Q: The target is a PAS domain-containing protein from Pseudomonadota. The site is a largely nonpolar stretch of β-strands, bordered by loops and helices that carry charges of both signs. How does a 67-residue minibinder cover the greasy middle while accommodating the polar rim?

The target sequence is MIADSAVAAVVTNPRLPDNPIVACNDAFVALTGYAQDEVIGRNCRFLSGADTEGAAIDTIRGALKAQRPVLVELFNYRKDGTGFRNAVMIAPIFGADGALDWYLGSQVAVEDAGVPRRDEATALIATLTDRQRAVLTGMAEGQLNKQIAFDLGLTERTVKMHRAAMLRALGARTAADAIRLAIEAGL

The starting binder is SLREEYRKAIREMWDFLAEVGQELLEVRKNGEDPEEIKKVLYESSEKPIEYWKKLLELEKKIREEEQ

Backbone model:
Amino acid sequence: MIADSAVAAVVTNPRLPDNPIVACNDAFVALTGYAQDEVIGRNCRFLSGADTEGAAIDTIRGALKAQRPVLVELFNYRKDGTGFRNAVMIAPIFGADGALDWYLGSQVAVEDAGVPRRDEATALIATLTDRQRAVLTGMAEGQLNKQIAFDLGLTERTVKMHRAAMLRALGARTAADAIRLAIEAGL
Amino acid sequence: SLREEYRKAIREMWDFLAEVGQELLEVRKNGEDPEEIKKVLYESSEKPIEYWKKLLELEKKIREEEQ
Repeated sequence: MIADSAVAAVVTNPRLPDNPIVACNDAFVALTGYAQDEVIGRNCRFLSGADTEGAAIDTIRGALKAQRPVLVELFNYRKDGTGFRNAVMIAPIFGADGALDWYLGSQVAVEDAGVPRRDEATALIATLTDRQRAVLTGMAEGQLNKQIAFDLGLTERTVKMHRAAMLRALGARTAADAIRLAIEAGL
Repeated sequence: SLREEYRKAIREMWDFLAEVGQELLEVRKNGEDPEEIKKVLYESSEKPIEYWKKLLELEKKIREEEQ
């Protein structure tokens, strides 16, 4: 449950080395336990620690590199060392010339119920080649390898190769796991 | 559908953040005073509460309905 007070926010400046925080509000201080003068000039990764999900960190890094907005949940740490689930929304802010001027981050502590699997699934699906994604779509629609091969103009052997590569790219152990990721991503 | 409501709620929050971004662009035109940047964040800090509540509630409903 979200507190009734203001939502934590930061502004970072990607035009400076390592995209440092240049401003935060009082809600960010309350959320994290760090004073404003302790966070200005630092990259937000200082909130990460031993149990922070590497996949969520990679999702944020990929979105920032692509200059795209992102919504993720990850395990972060307050100054006193206590952990919390941090729901984070980051938006790039472009100037009139199209140049990236700022990132604006919004954060809330959430209960340990429901990681937003949708954003993770979408990020994993984005790593697939066009062929891998087409195979996954066919699998999610219930098609057999033979049917997928026919629709794509490929051999069954080639479909099996793309399927194996797709499972590796998704980190999926089974076809069922891959199909679940596709559904979560809205395929 | 719940997924359509969720996508709309995300867009509404992105639109709000874009509005905050316009204020930050004005601060940059006028010299990027750190106190003016902080003032923009302070003045925009309460509106996202309703956006986050809506997003998290919809996400929970989608999870429950699809299980």

A: It lays two helices across the site. Its W52, L41 and L17 rest on the strands, while R28 and E32 pair with the target's D101 and R15 at the edge. All structures and outcomes here are computed, and none comes from a measurement.

Q: What does E59K, in the binder's second helix, do?

A: It is expected to help greatly, and this design becomes the current lead. E59 sits near the target's E73, acid against acid. Lysine turns that likely repulsion into a salt bridge, which apparently outweighs having the target's positive R118 nearby.

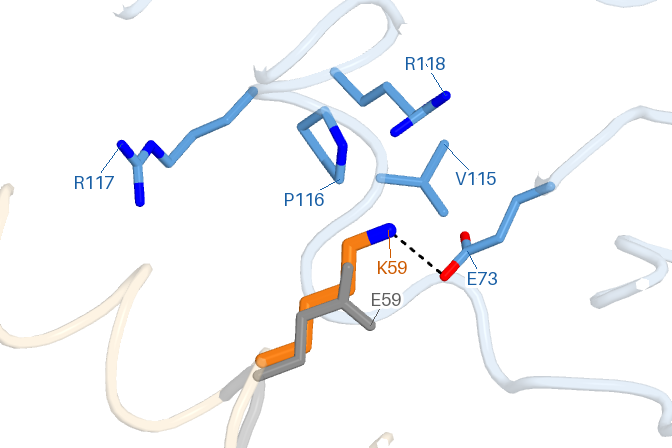
E59K near the target's E73 and R118, with the old side chain gray, the new one orange and target residues blue, as in all the close-ups. Here and below, any dashes link polar atoms that lie close in one sampled model; the text goes by what most predictions agree on, which may be fewer bonds.

Q: And I49G, earlier in that helix?

A: Computed binding goes up, so the glycine is kept. Isoleucine lies against the target's S5, A6 and V7, whereas glycine only grazes V7. The binder also loses a backbone hydrogen bond from S45 to the target's V7, and L25's contact with the target's I93. These losses do not explain a gain, though bulk may be awkward beside this loop.

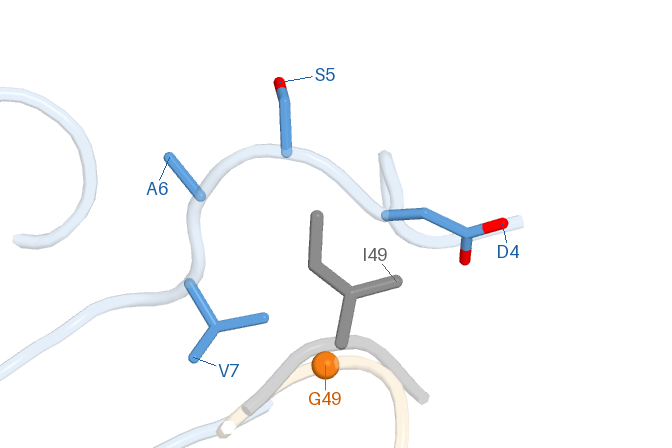
I49G beside the target's S5, A6 and V7.

Q: What about W14L, in the first helix?

A: It is predicted to stabilize the complex and joins the current lead. Tryptophan touches the target's P69, V70 and M89, and leucine keeps P69 and M89. The S45 and L25 contacts just lost return, although the binder's Y42 gives up a hydrogen bond to the target's D26 backbone. Perhaps the smaller nonpolar side chain lets the helices settle better.

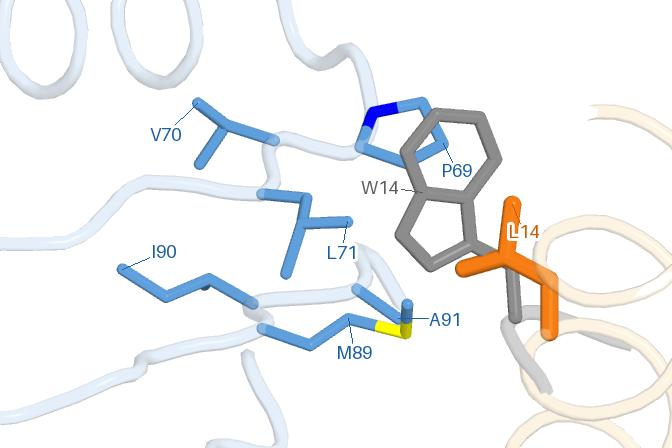
W14L with the target's P69, V70 and M89.

Q: How does E32A fare, in the loop between the helices?

A: It is predicted to be very harmful, and E32 stays. The glutamate forms a salt bridge with the target's R15 and leans on its W102. With alanine, the binder cannot be placed reliably. That suggests the acid is an anchor, possibly also offsetting the binder's R28, which lies close to the like-charged R15.

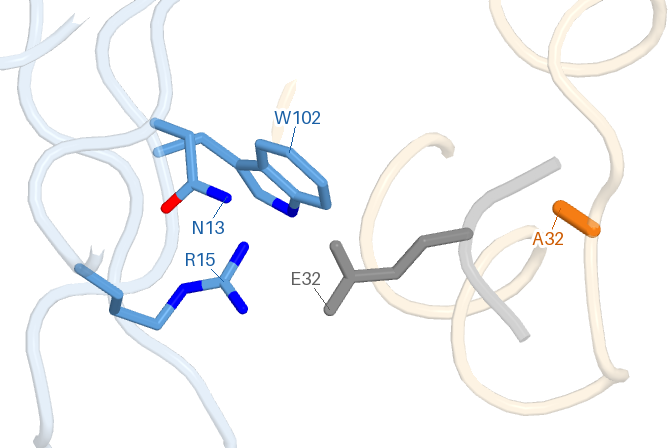
E32A laid onto the earlier design's pose, near the target's N13, R15 and W102.

Q: What happens with W52F, in the second helix?

A: Computed binding drops sharply, so tryptophan remains. W52 nestles among the target's V7, L71, A87, V88, M89, S106 and V108, and hydrogen bonds to S106. Phenylalanine reaches the same residues and Q107 too, but has no ring NH to donate. Despite some new contacts elsewhere, the binder's L14 and L17 leave the target's M89, and I10 leaves its L71. Both the size and the polar group of the indole probably matter.

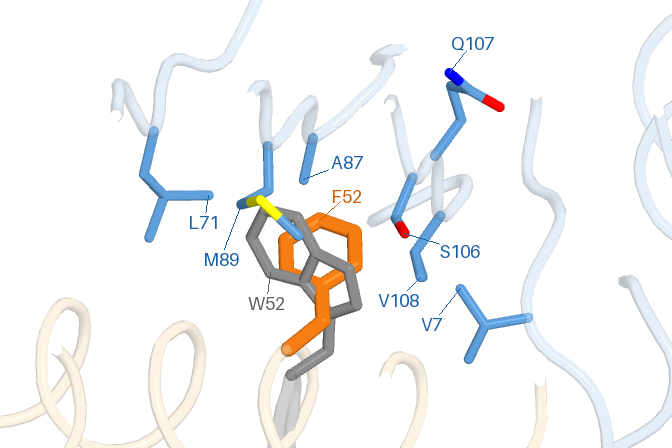
W52F among the target's V7, L71, M89 and S106, with the old binder laid onto the new pose.

Q: Suppose L14N/R28P/K38W, spread over both helices, go in together?

A: The set is expected to hurt badly and is dropped. In the current lead, L14 covers the target's P69 and M89, R28 pairs with its D101, and K38 hydrogen bonds to its Q36. The variant has no dependable placement. Polarity on a greasy patch, a helix-breaking proline and a bulky ring are all plausible causes that cannot be separated here.

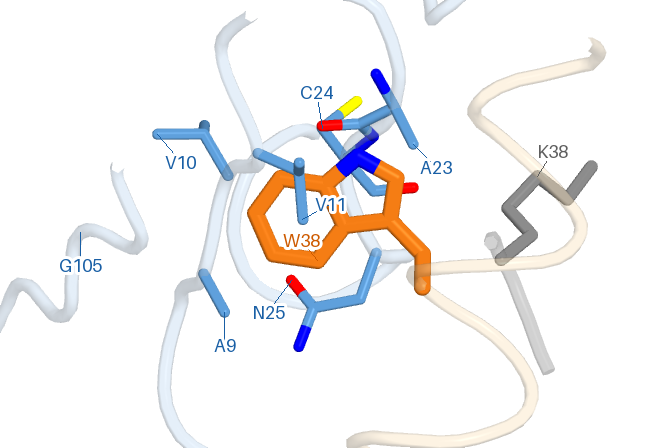
K38W laid onto the earlier design's pose, near the target's V11, A23, C24 and N25.

Q: And R3E/L55K, one in each helix?

A: The pair is predicted to destabilize the complex severely, leaving the current lead unchanged. R3 has no consistent partner at this stage and L55 only brushes the target's M89, yet the new design finds no convincing position. Those contacts do not account for it. Lysine might disturb nonpolar packing, but either substitution could be responsible.

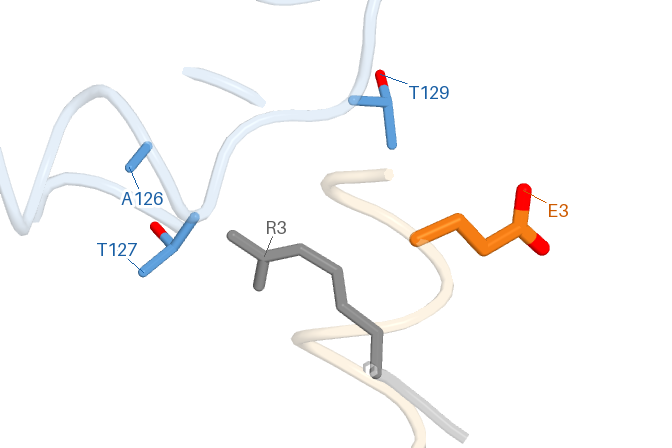
R3E laid onto the earlier design's pose, near the target's A126, T127 and T129.

Q: What does I37F do, near the start of the second helix?

A: Computed binding goes down a long way, and isoleucine is retained. I37 fits against the target's V11, A23 and W102. Phenylalanine loses V11 and the binder shifts, separating its L24 backbone, L25 and R28 from the target's W102, F94 and R15, respectively. The ring seems too large for this recess.

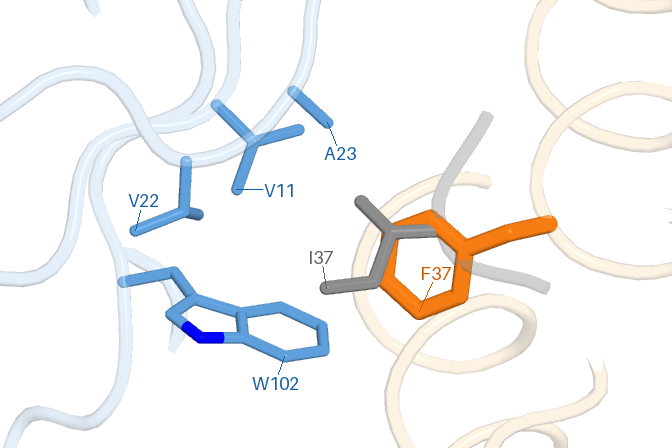
I37F against the target's V11, A23 and W102.

Q: How about R7E/P48N, again one in each helix?

A: Together they are predicted to be helpful, and both are carried forward. The binder's R7 has no regular partner, but E7 forms a salt bridge with the target's R133 and touches its A126. N48 keeps proline's contact with the target's V7 and adds a hydrogen bond to its S106. Removing a mid-helix proline may also ease strain. Some packing is lost, including that of the binder's L17 on the target's M89, and neither substitution can take the credit alone.

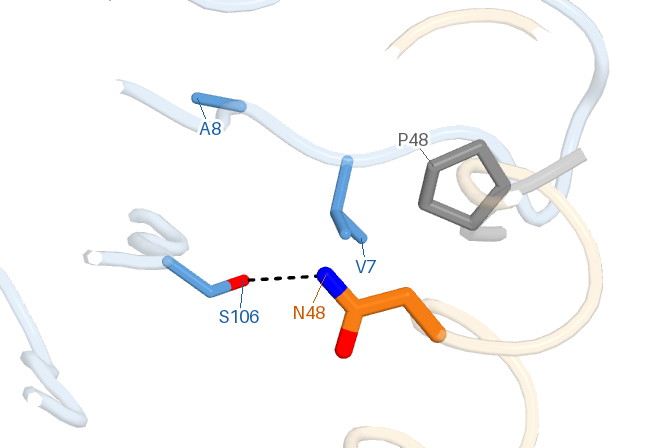
P48N with the target's V7, A8 and S106.

Q: What if position 49 changes again, with G49Y?

A: That is expected to hurt considerably, so glycine stays. Glycine skims the target's S5 and V7, while tyrosine presses on V7. Although a little packing is gained elsewhere, the binder's L24 loses the target's V11, and L25 loses its F94 and G95. Since isoleucine also trails glycine, bulk here probably levers the binder out of place.

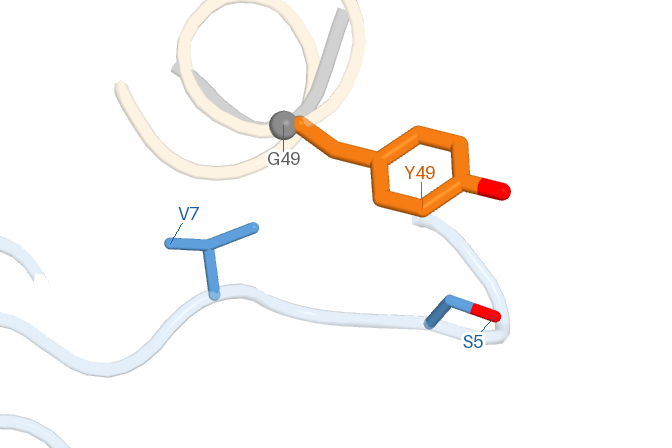
G49Y beside the target's S5 and V7.

Q: And K59Q?

A: It is predicted to be strongly destabilizing and is set aside. K59 pairs with the target's E73 and lies against its D119. Glutamine loses the salt bridge and hardly reaches D119, and the distant L25 and R28 of the binder shed contacts too. Merely avoiding a negative charge appears insufficient, as this acidic patch seems to favor a positive one.

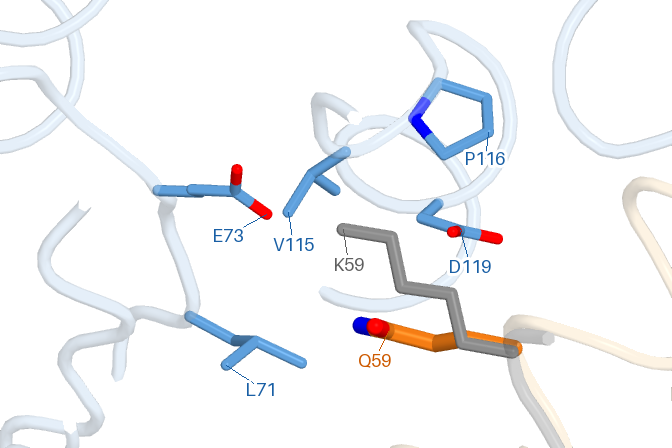
K59Q near the target's E73 and D119.

Q: What comes of E50D, in the second helix?

A: It is predicted to be harmless but no real help, so the current lead keeps E50. Glutamate has no lasting target contact, and aspartate just grazes the target's S5. Shortening a peripheral acid evidently changes little.

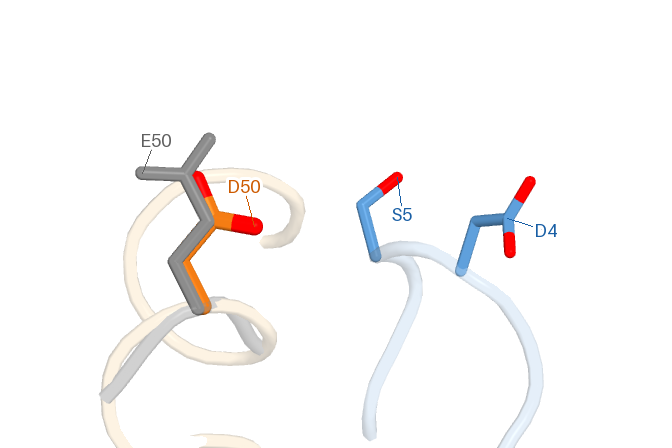
E50D near the target's D4 and S5.

Q: What about L17N/R28G/K59Y?

A: Computed binding falls steeply, and none is adopted. The substitutions replace the leucine resting on the target's A91 and L104 and remove the salt bridges to its D101 and E73. No trustworthy arrangement of the complex emerges. Losing K59 is already costly alone, but the share of each substitution here is unknown.

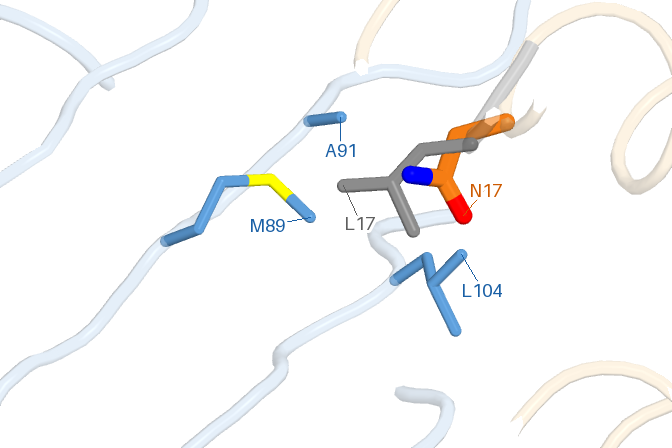
L17N laid onto the target's M89, A91 and L104.

Q: And L17F/L25V/Y42E, across both helices?

A: This combination is expected to help, and it becomes the current lead. F17 keeps the target's A91 and L104 and extends to its M89 and S106. V25 retains only the target's G95, giving up I93, F94 and D101. Y42 has no steady partner, whereas E42 touches the target's N25 and D26 and hydrogen bonds to the D26 backbone, despite the like charges. Fuller coverage of the strands by F17 is a reasonable explanation, but no design isolates it.

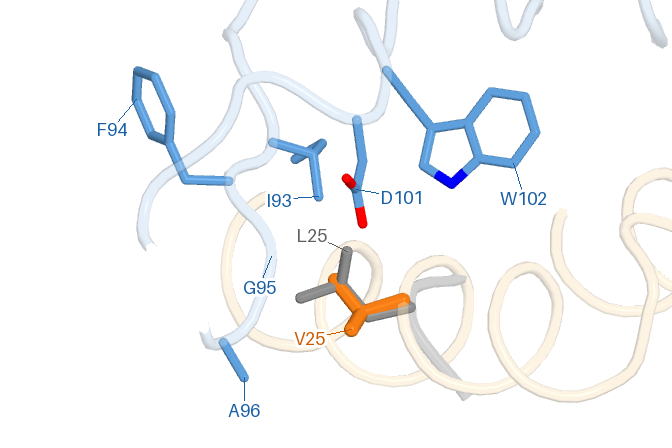
L25V near the target's I93, F94, G95 and D101.

Q: What does Q67S do, at the binder's C-terminus?

A: Computed binding is essentially unchanged, and Q67 stays. Neither side chain makes steady contact with the target, which fits the lack of effect.

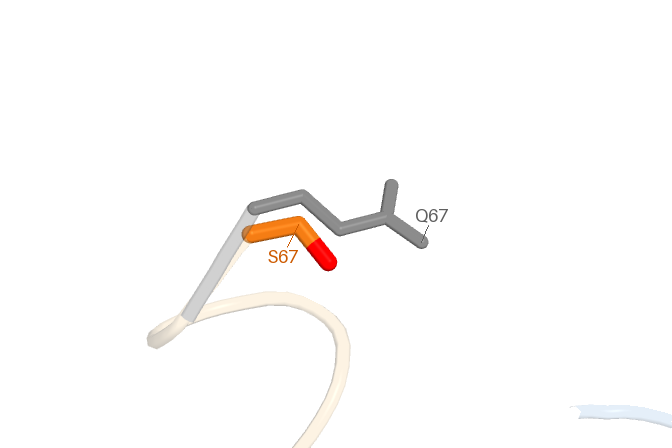
Q67S, with no target residue close enough to be drawn.

Q: Which design is best overall?

A: The one carrying R7E/W14L/L17F/L25V/Y42E/P48N/I49G/E59K. Its predicted binding is far better than the starting binder's, and its interface is modelled with confidence.

Its sequence is SLREEYEKAIREMLDFFAEVGQELVEVRKNGEDPEEIKKVLEESSEKNGEYWKKLLELKKKIREEEQ

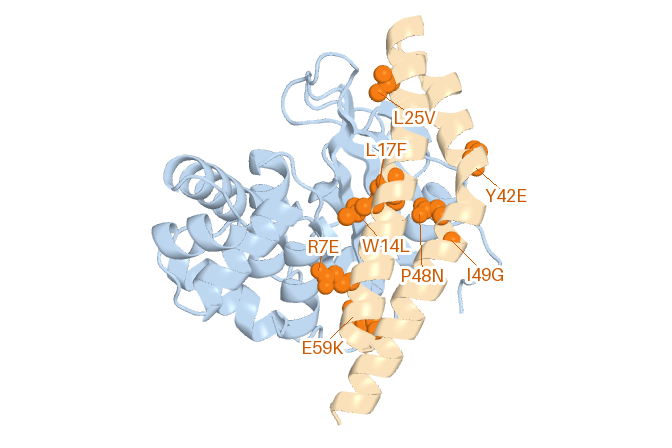
The whole final complex, with the target pale blue, the binder pale orange and side chains that differ from the start as orange spheres.

Q: So what does this target want from a binder?

A: The predictions favor a closely fitted nonpolar core. That means tryptophan at binder position 52, hydrogen bonding to the target's S106, isoleucine at 37 against its V11 and W102, and leucine at 14 on its P69 and M89, with the binder's L41 also covering the strands. At the rim, they favor a positive residue at 59 facing the target's E73 and an acid at 32 facing its R15. The binder's E7, F17, V25, E42 and N48 are supported only in combinations, and its R28, paired with the target's D101, is never replaced alone.

The predictions argue against bulk at 49, phenylalanine at 37 or 52, and loss of the charge at 32 or 59. More tentatively, they disfavor polar side chains at 14, 17 and 55. Positions 50 and 67 tolerate the mild substitutions tried.